Editing an antibody against a bacterial corrinoid adenosyltransferase

Our target is a bacterial corrinoid adenosyltransferase, an enzyme that attaches an adenosyl group to the cobalt of vitamin B12 and its relatives. The site is a mostly helical surface with short loops alongside, and the binder is an antibody Fv. Every structure and outcome here is computed, so statements about binding describe a modelled interface that no experiment has tested.

The target sequence: MGLFFTGKGDKGSSHIGKKKYPKDSPVVETLGDLDELNSFIGVVKTQVHRASLGKKLEQIQENLFIIQARIAWLMYPKFPSPQITQDKIKTMEKEIDSIEKRIKPERGFIVSGSDSVASWLDMLRAISRRAERRIVKLHKTKPLPQEILAYLNRLSSYLYALARLEVAQSKKKEKHPSYQ

The starting antibody: VH: QVQLQQSDAELVKPGASVKISCKASGYDFTSLAMHWVKQKPEQGLEWIGYINTYKGTSKYNEKFKGKATLTADKSSSTAYMQLNSLTSEDSAVYFCKMFIVDYWGQGTTLTVSS VL: DIVMTQSQKFMSTSLGNRVSVTCKASQNVRRLLAWFQQKPGQSPKTLIYSASIRHSGVPDRFTGSGSGTDFTLTINNVQSEDLAEYFCQQFRPDSNTFGGGTKLEIK

A model of the two together, with the target as the first chain:
């Protein structure tokens, strides 16, 4: 209340011309959605036990930090920032292809036994798709590097592939002969 | 279809200990952490902690350190929570659950009565 | 520890109305927040995760919003089956806490 009466100081920062730095709603919302996705990946990492999956999730987090820094740089271009490169997208594409080759193409491969790890990956996929929609919306008013758009688009496919791989690995574990 | 089946209700005296079990089926028990939650009537939910069911390591809410001990038996796909030095404040329903996803045990009612 | 506060302990409404349940975090939890519904005699079930994403099978009249410290669960077109208690939960990696709950009654 008292701070609001001195709100000229607060509103003064908001009236700095057309560039509403830190108050740019579309950029701030996009950074928020990416931060959410990145943070949720961090939570999932603590809950899943397969080391190879944990490492893949960590790599996604590193790439998202790069994307977040680059989007922030578009607001404040004075500071250097890394760029997400085409090689990161190609890496995901190669891994998706590898997974698809390892998984037999089955039409009736419905998740039976309700794979809980795959459910977590599906949740991450849903969050990634929300972040992608936010990025596409931002791109309409502040054009973004194509690599950012491509990465987010491929990321949802990658999370889907990882979820399918987890289901397939559960099936192989169930078929492993017991020594009874 | 994931199922978490908890042990039956317990009636115990103050000062005693109790061990509540949670048997998992329908998924790889060692693939995900198992969480425990306390619910007192009219007071909502409190997170107790989780156990890494593969490594056997646990993380606790500070309020429950020394009160609760989480363990897991991979061979029976069963998680356990032991509650020590029981008082009337420990009377509650206790749930095992998987994190966020709707896989909750049915609850175990603990009554601590003199 | 991150304290989750649901200042409305009790709410009463009529069929078809819109209600909002609020939840405030003592620290920034980003969007690492879930909403749960618990009907009498049942285990809780997830309605919303990641602040605004509906869990599978949850009617679209349930919506979640907010980030950081202020969160809202909105129930549009309240139905009789919405008689329940509603809890928020934050789940940052090193912390897990629930709000105190909000009981919704239908007149």
């Amino acid at each position: 209340m008292g701070l609001f009466f001195t709100g000229k100081g607060d509103k003064g920062s908001s009236h700095i011309g057309k560039k509403k730095y830190p108050k740019d709603s579309p950029v701030v919302e996009t950074l928020g959605d990416l931060d959410e996705l990145n943070s949720f990946i961090g939570v999932v990492k603590t809950q899943v036990h397969r080391a190879s999956l944990g490492k893949k999730l960590e790599q996604i987090q590193e790439n998202l930090f790069i994307i977040q820094a680059r989007i922030a740089w578009l607001m404040y271009p004075k500071f250097p920032s890394p760029q997400i490169t085409q090689d990161k997208i190609k890496t995901m594409e190669k891994e998706i292809d590898s997974i698809e080759k390892r998984i037999k193409p089955e039409r009736g491969f419905i998740v039976s036994g309700s794979d809980s790890v795959a459910s977590w990956l599906d949740m991450l996929r849903a969050i990634s798709r929300r972040a992608e929609r936010r990025i596409v919306k931002l791109h309409k008013t502040k054009p973004l590097p194509q690599e950012i758009l491509a990465y987010l688009n491929r990321l949802s496919s990658y999370l889907y592939a990882l979820a399918r791989l987890e289901v397939a690995q559960s099936k192989k574990k169930e078929k492993h002969p017991s020594y009874q | 279809q994931v199922q978490l089946q908890q042990s039956d209700a317990e009636l115990v005296k103050p000062g005693a200990s109790v061990k509540i079990s949670c048997k998992a089926s329908g998924y790889d028990f060692t693939s995900l952490a198992m969480h425990w939650v306390k619910q007192k009537p009219e007071q909502g939910l409190e997170w107790i902690g989780y156990i890494n069911t593969y490594k056997g390591t646990s993380k606790y809410n500070e309020k429950f350190k020394g009160k609760a001990t989480l363990t897991a038996d991979k061979s029976s796909s069963t998680a356990y929570m032991q509650l020590n030095s029981l008082t009337s404040e420990d009377s509650a329903v206790y749930f095992c659950k998987m994190f966020i996803v709707d896989y909750w045990g049915q609850g175990t009612t603990l009554t601590v009565s003199s | 520890d991150i304290v989750m506060t649901q200042s409305q302990k009790f709410m009463s409404t009529s069929l078809g109305n819109r209600v909002s349940v609020t939840c405030k975090a003592s620290q920034n939890v980003r969007r690492l927040l879930a909403w749960f519904q618990q009907k009498p005699g049942q285990s809780p079930k997830t309605l919303i995760y990641s602040a605004s994403i509906r869990h599978s099978g949850v009617p679209d009249r349930f919506t979640g919003s907010g980030s950081g410290t202020d969160f809202t669960l909105t129930i549009n077109n309240v139905q009789s089956e919405d008689l329940a208690e509603y809890f928020c939960q934050q789940f940052r990696p090193d912390s897990n806490t629930f709000g105190g709950g909000t009981k919704l009654e239908i007149k």

Antibody residues are marked HC for heavy chain or LC for light chain and numbered sequentially along each; unmarked residues are the target's. At the start, the first HC loop runs beside Gln47 and His49, the third meets Phe40, Val43 and Trp120, and the LC reaches Asp35, Glu36 and Arg130. Each step is compared with the baseline, the best design so far.

We begin with HC Ser31 to Pro and LC Pro93 to Val. Predicted binding is far weaker. The serine shared a backbone hydrogen bond with His49, and LC Pro93 lay against Val43; the variant cannot be placed reliably. Proline lacks an amide hydrogen and restricts the backbone, which may disturb the pairing with His49, though either edit could be responsible.

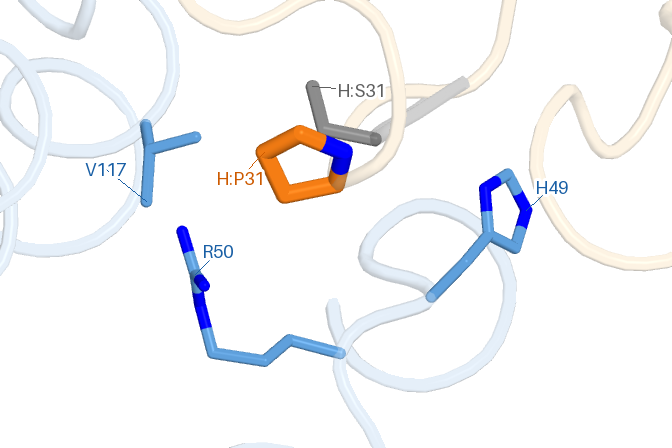
HC Ser31 to Pro near His49, Arg50 and Val117, with the old side chain gray, the new one orange and the target's residues blue. Dashes in these pictures mark polar contacts in a single prediction; the text follows the consensus of the predictions, so the two can differ.

Next come HC Ser31 to Leu and LC Ile53 to Thr. The pair is predicted to improve binding and becomes the baseline. Leucine keeps the backbone bond to His49 and adds contact with Arg50 and Val117, plausibly covering surface that serine cannot reach. In the second LC loop, threonine trades isoleucine's packing against Ala126, Ile127 and Arg130 for a hydrogen bond to Arg130. Either could contribute.

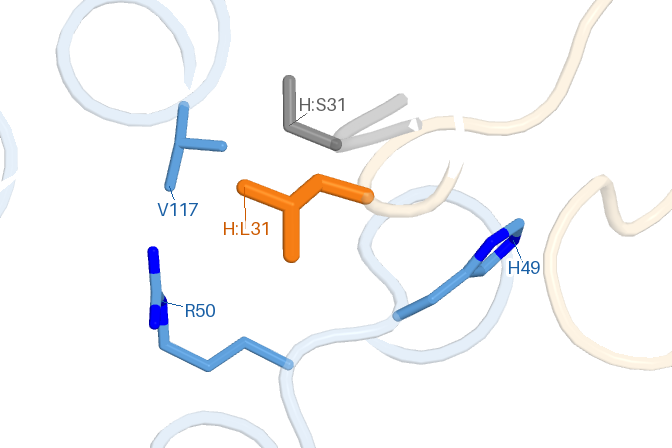
HC Ser31 to Leu beside His49, Arg50 and Val117.

Now we take HC Leu31 to Ser, with LC Ala51 to Val. This is a poorer predicted binder. Serine holds the His49 bond but gives up Arg50 and Val117. LC position 51 has no lasting target contact in either form, so the lost leucine is the likelier cause.

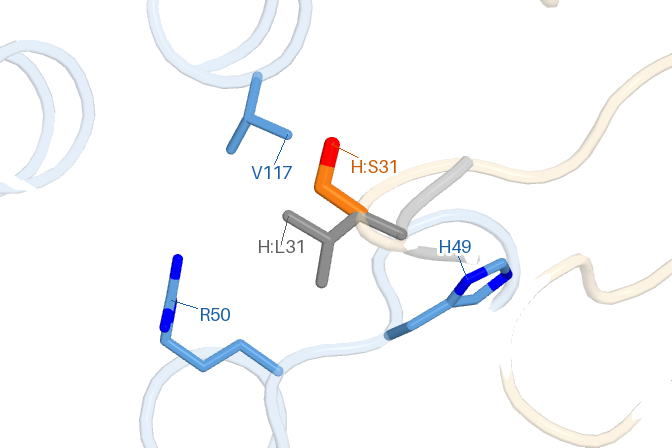
HC Leu31 to Ser, with His49, Arg50 and Val117.

The following step pairs HC Leu31 to Ser with LC His55 to Gln. Predicted binding is again weaker. The same two contacts disappear, while LC position 55 only grazes Met123 before and after. A similar result with a different partner edit strengthens the case for leucine.

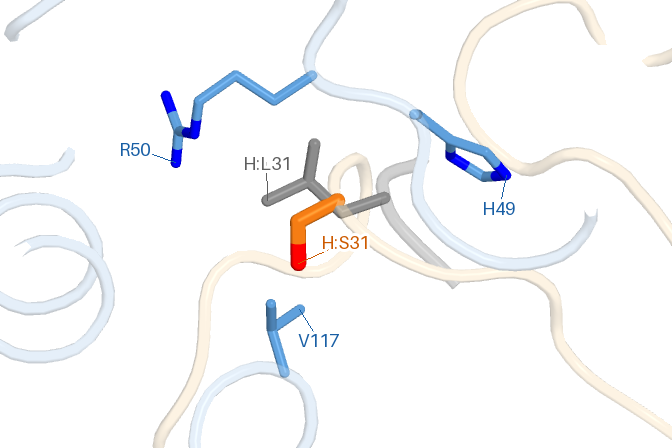
HC Leu31 to Ser next to His49, Arg50 and Val117.

Then we try HC Asn52 to Trp and LC Tyr49 to Trp, which is computed to be highly unfavorable. The asparagine, in the second HC loop, rested against His49, and the framework tyrosine met Phe40, Met123 and Ile127. No dependable complex emerges. Tryptophan may be too bulky at one or both places.

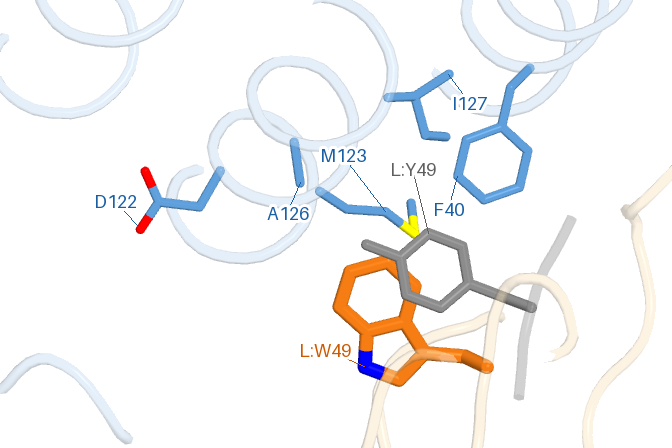
LC Tyr49 to Trp near Phe40, Met123 and Ile127.

With HC Leu31 to Pro and LC Ser52 to Thr, the design is far inferior by the score. Its placement is too uncertain to read new contacts. LC Ser52 merely brushed Arg130, whereas the leucine engaged His49, Arg50 and Val117. Both variants with proline here lose a clear pose, suggesting that this backbone accommodates it poorly.

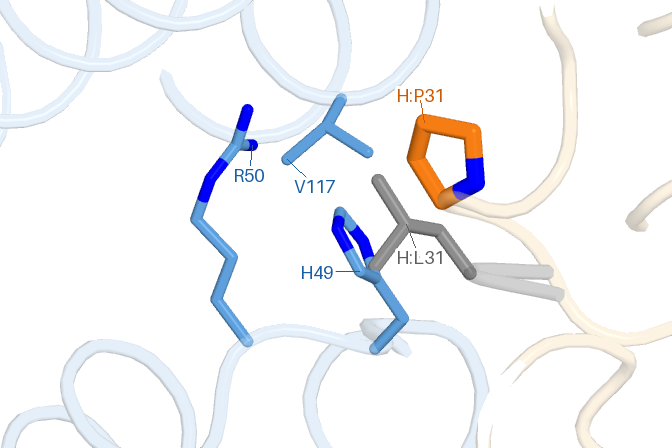
HC Leu31 to Pro beside His49, Arg50 and Val117.

Consider HC Ala33 to Gly with HC Asn52 to Leu. These are predicted to impair binding severely, and the model settles on no convincing arrangement. The alanine touched Gln47 and paired with its backbone, while the asparagine met His49. Glycine may loosen the loop, and leucine puts a nonpolar group beside a polar ring; we cannot separate the effects.

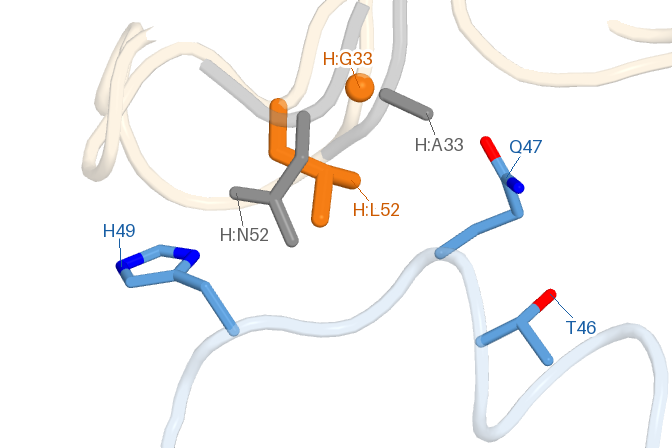
HC Ala33 to Gly and HC Asn52 to Leu, with Thr46, Gln47 and His49.

Our next edits are HC Ala33 to Ser and LC Leu32 to Met. Predicted binding is about the same, and the baseline stays. Serine preserves the Gln47 contacts and adds hydrogen bonds to His49. Methionine, in the first LC loop, covers Ser39, Phe40 and Val43 as leucine did. Losses elsewhere, including the bond from HC Thr30 to His49, may offset the gains.

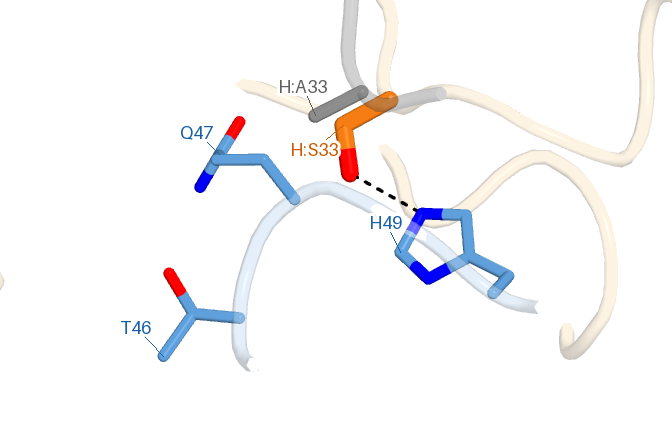
HC Ala33 to Ser near Thr46, Gln47 and His49.

We turn to HC Asp28 to Thr and HC Thr53 to Ala, and get a much poorer predicted binder. Aspartate formed a salt bridge with Lys173, which neutral threonine hardly reaches. HC position 53 loses its faint contact with His49, and the HC Thr30 bond to His49 also goes. The missing charge pair is a reasonable explanation, though it is not tested alone.

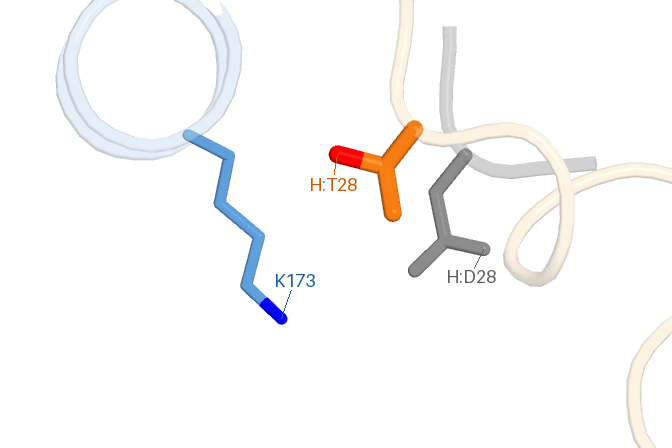
HC Asp28 to Thr beside Lys173.

LC Tyr49 to His and LC Ser50 to Gln together leave predicted binding essentially level, so neither is kept. Histidine retains only a trace of the tyrosine's contacts, at Met123. Glutamine also meets Met123, giving up serine's hydrogen bond to Glu36 and its contact with Ile127. The antibody shifts on the target, and the contacts do not explain why these losses cost so little.

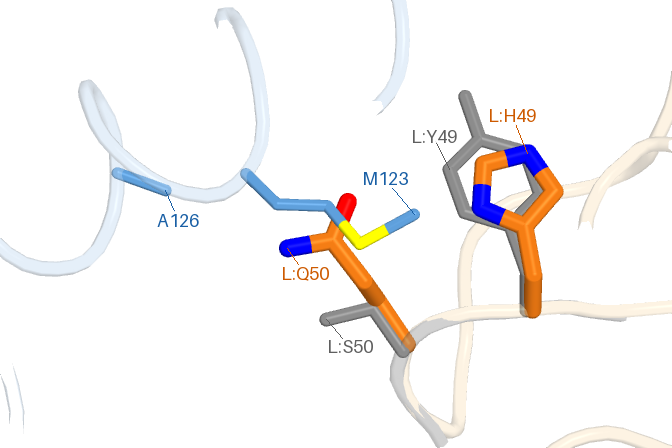
LC Ser50 to Gln and LC Tyr49 to His near Met123 and Ala126, with the old binder laid onto the new pose.

Now take HC Leu31 to Ala and LC Asn28 to Gln. The combination is computed to be unfavorable. LC position 28 stays clear of the target. Alanine, like serine, maintains the His49 backbone bond but misses Arg50 and Val117, so a small nonpolar side chain appears insufficient too.

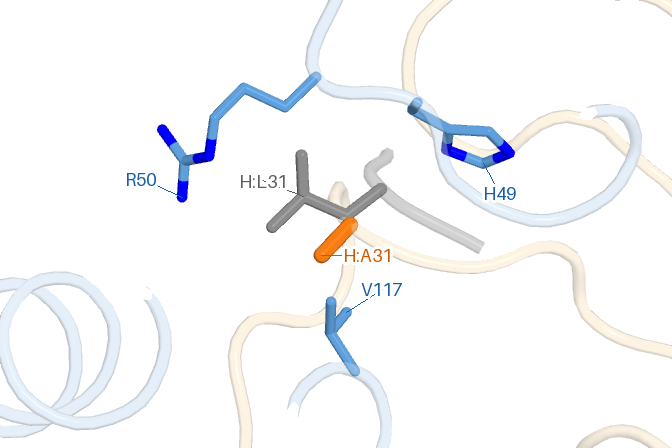
HC Leu31 to Ala, with His49, Arg50 and Val117.

In the third HC loop, we try HC Phe99 to Glu and HC Tyr103 to His. Predicted binding is much weaker, with no trustworthy pose. The phenylalanine sat among Val43, Gln47 and Trp120, and the tyrosine against Ser114. Putting a charge into that largely nonpolar patch is probably costly, although the histidine may share the blame.

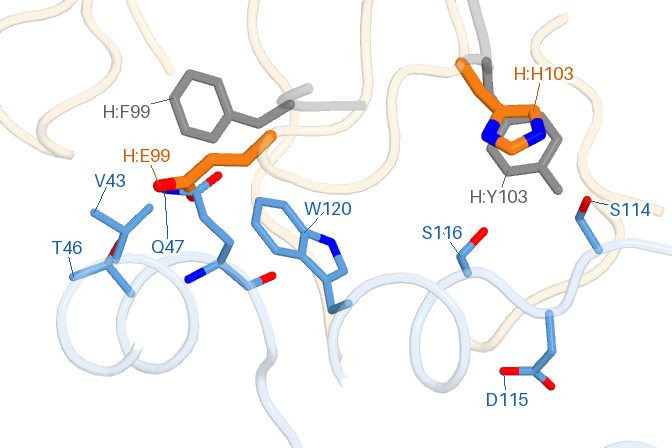
HC Phe99 to Glu and HC Tyr103 to His near Val43, Gln47, Ser114 and Trp120, with the variant laid onto the earlier design's pose.

Next are HC Leu32 to Val and LC Ser56 to Tyr. The result is superior by the score, and both edits enter the baseline. Leucine touched Val48, Ser116 and Val117; valine meets Trp120 instead. HC Phe99 gains contact with Phe40 and a backbone hydrogen bond to Trp120, while HC Ile100 loses Trp120. LC position 56 shows no consistent contact either way. Perhaps the smaller valine lets neighboring loops settle better.

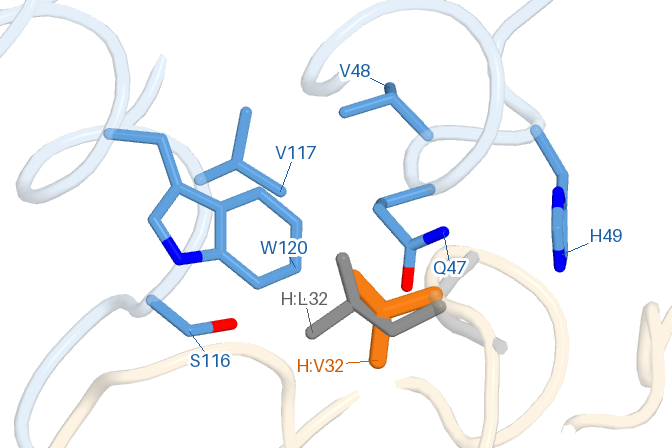
HC Leu32 to Val among Val48, Ser116, Val117 and Trp120.

We follow with HC Tyr50 to Trp and LC Arg30 to Tyr. Predicted binding is far stronger, and this becomes the baseline. The HC tyrosine only skimmed Thr46 and Gln47, whereas the broader tryptophan lies against Gln47. On the LC, a salt bridge to Asp35 gives way to a hydrogen bond, with the ring covering Asp35 and Glu36. The pose shifts: HC Val32, HC Asn52 and HC Thr53 gain hydrogen bonds to His49, while HC Val32 leaves Trp120 and HC Phe99 leaves Phe40 and Val43. The benefit may come from this overall reseating, and neither edit can claim it alone.

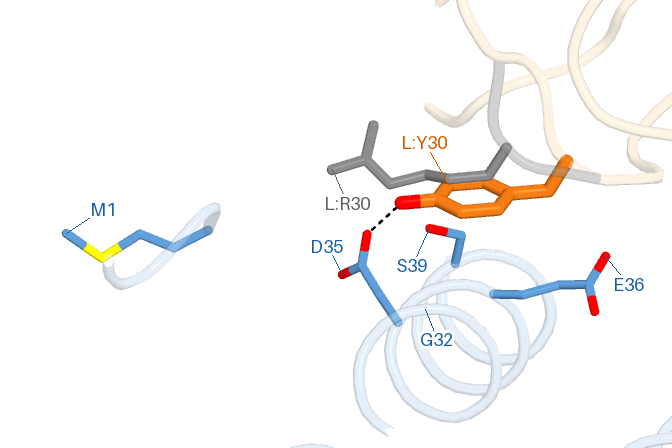
LC Arg30 to Tyr near Asp35, Glu36 and Ser39.

Then come HC Leu31 to Lys and HC Tyr103 to His, which are predicted to impair binding greatly. Lysine keeps His49 and Val117 and forms salt bridges with Asp115 and Glu166, but brings its positive charge close to Arg50. Histidine loses the tyrosine's light contacts with Gly113, Ser114 and Ser116. Elsewhere, HC Trp50 leaves Gln47, and HC Phe99 leaves Val48 and Ser116. Repulsion and disturbed packing may outweigh the new bridges, though the histidine, also present in an earlier steep decline, remains a suspect.

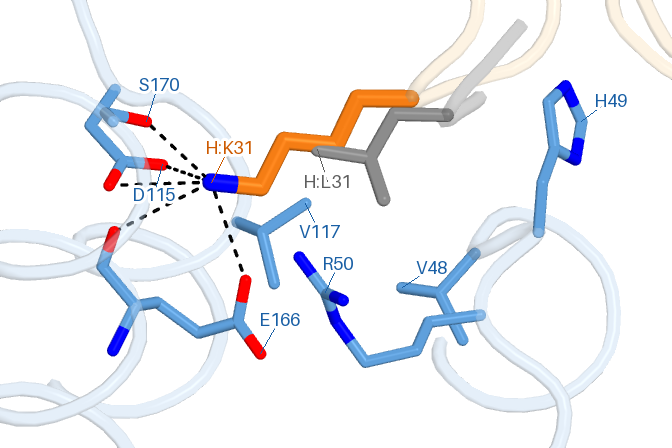
HC Leu31 to Lys near Arg50, Asp115, Val117 and Glu166.

The best design overall is a far better predicted binder than the start, with a confidently modelled interface. It carries HC Leu31, HC Val32, HC Trp50, LC Tyr30, LC Thr53 and LC Tyr56, the last now touching Gly113.

Its sequence: VH: QVQLQQSDAELVKPGASVKISCKASGYDFTLVAMHWVKQKPEQGLEWIGWINTYKGTSKYNEKFKGKATLTADKSSSTAYMQLNSLTSEDSAVYFCKMFIVDYWGQGTTLTVSS VL: DIVMTQSQKFMSTSLGNRVSVTCKASQNVYRLLAWFQQKPGQSPKTLIYSASTRHYGVPDRFTGSGSGTDFTLTINNVQSEDLAEYFCQQFRPDSNTFGGGTKLEIK

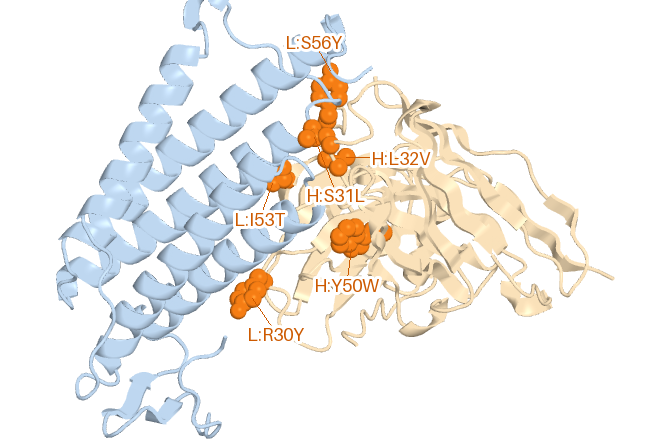
The whole final complex, with the target pale blue, the binder pale orange and side chains that differ from the start as orange spheres.

So what does this target want? The predictions favor backbone pairing with Gln47 and His49, supported by a small residue at HC position 33 and polar ones at HC positions 52 and 53. The best-supported side-chain preference is leucine at HC position 31, reaching Arg50 and Val117. They also favor keeping HC Asp28 opposite Lys173, and nonpolar HC Phe99, HC Ile100 and LC Phe91 over the surface around Phe40, Val43 and Trp120. Tryptophan against Gln47 and tyrosine against Asp35 and Glu36 are favored as a pair, as are HC Val32 and LC Tyr56.

With the caution that every edit had a partner, the predictions argue against proline, small residues or lysine at HC position 31, glycine at HC position 33, large hydrophobic residues at HC position 52, a charge at HC position 99 and histidine at HC position 103. They favor close packing that preserves the bonds around Gln47 and His49, and extra salt bridges alone are no guarantee of stronger predicted binding.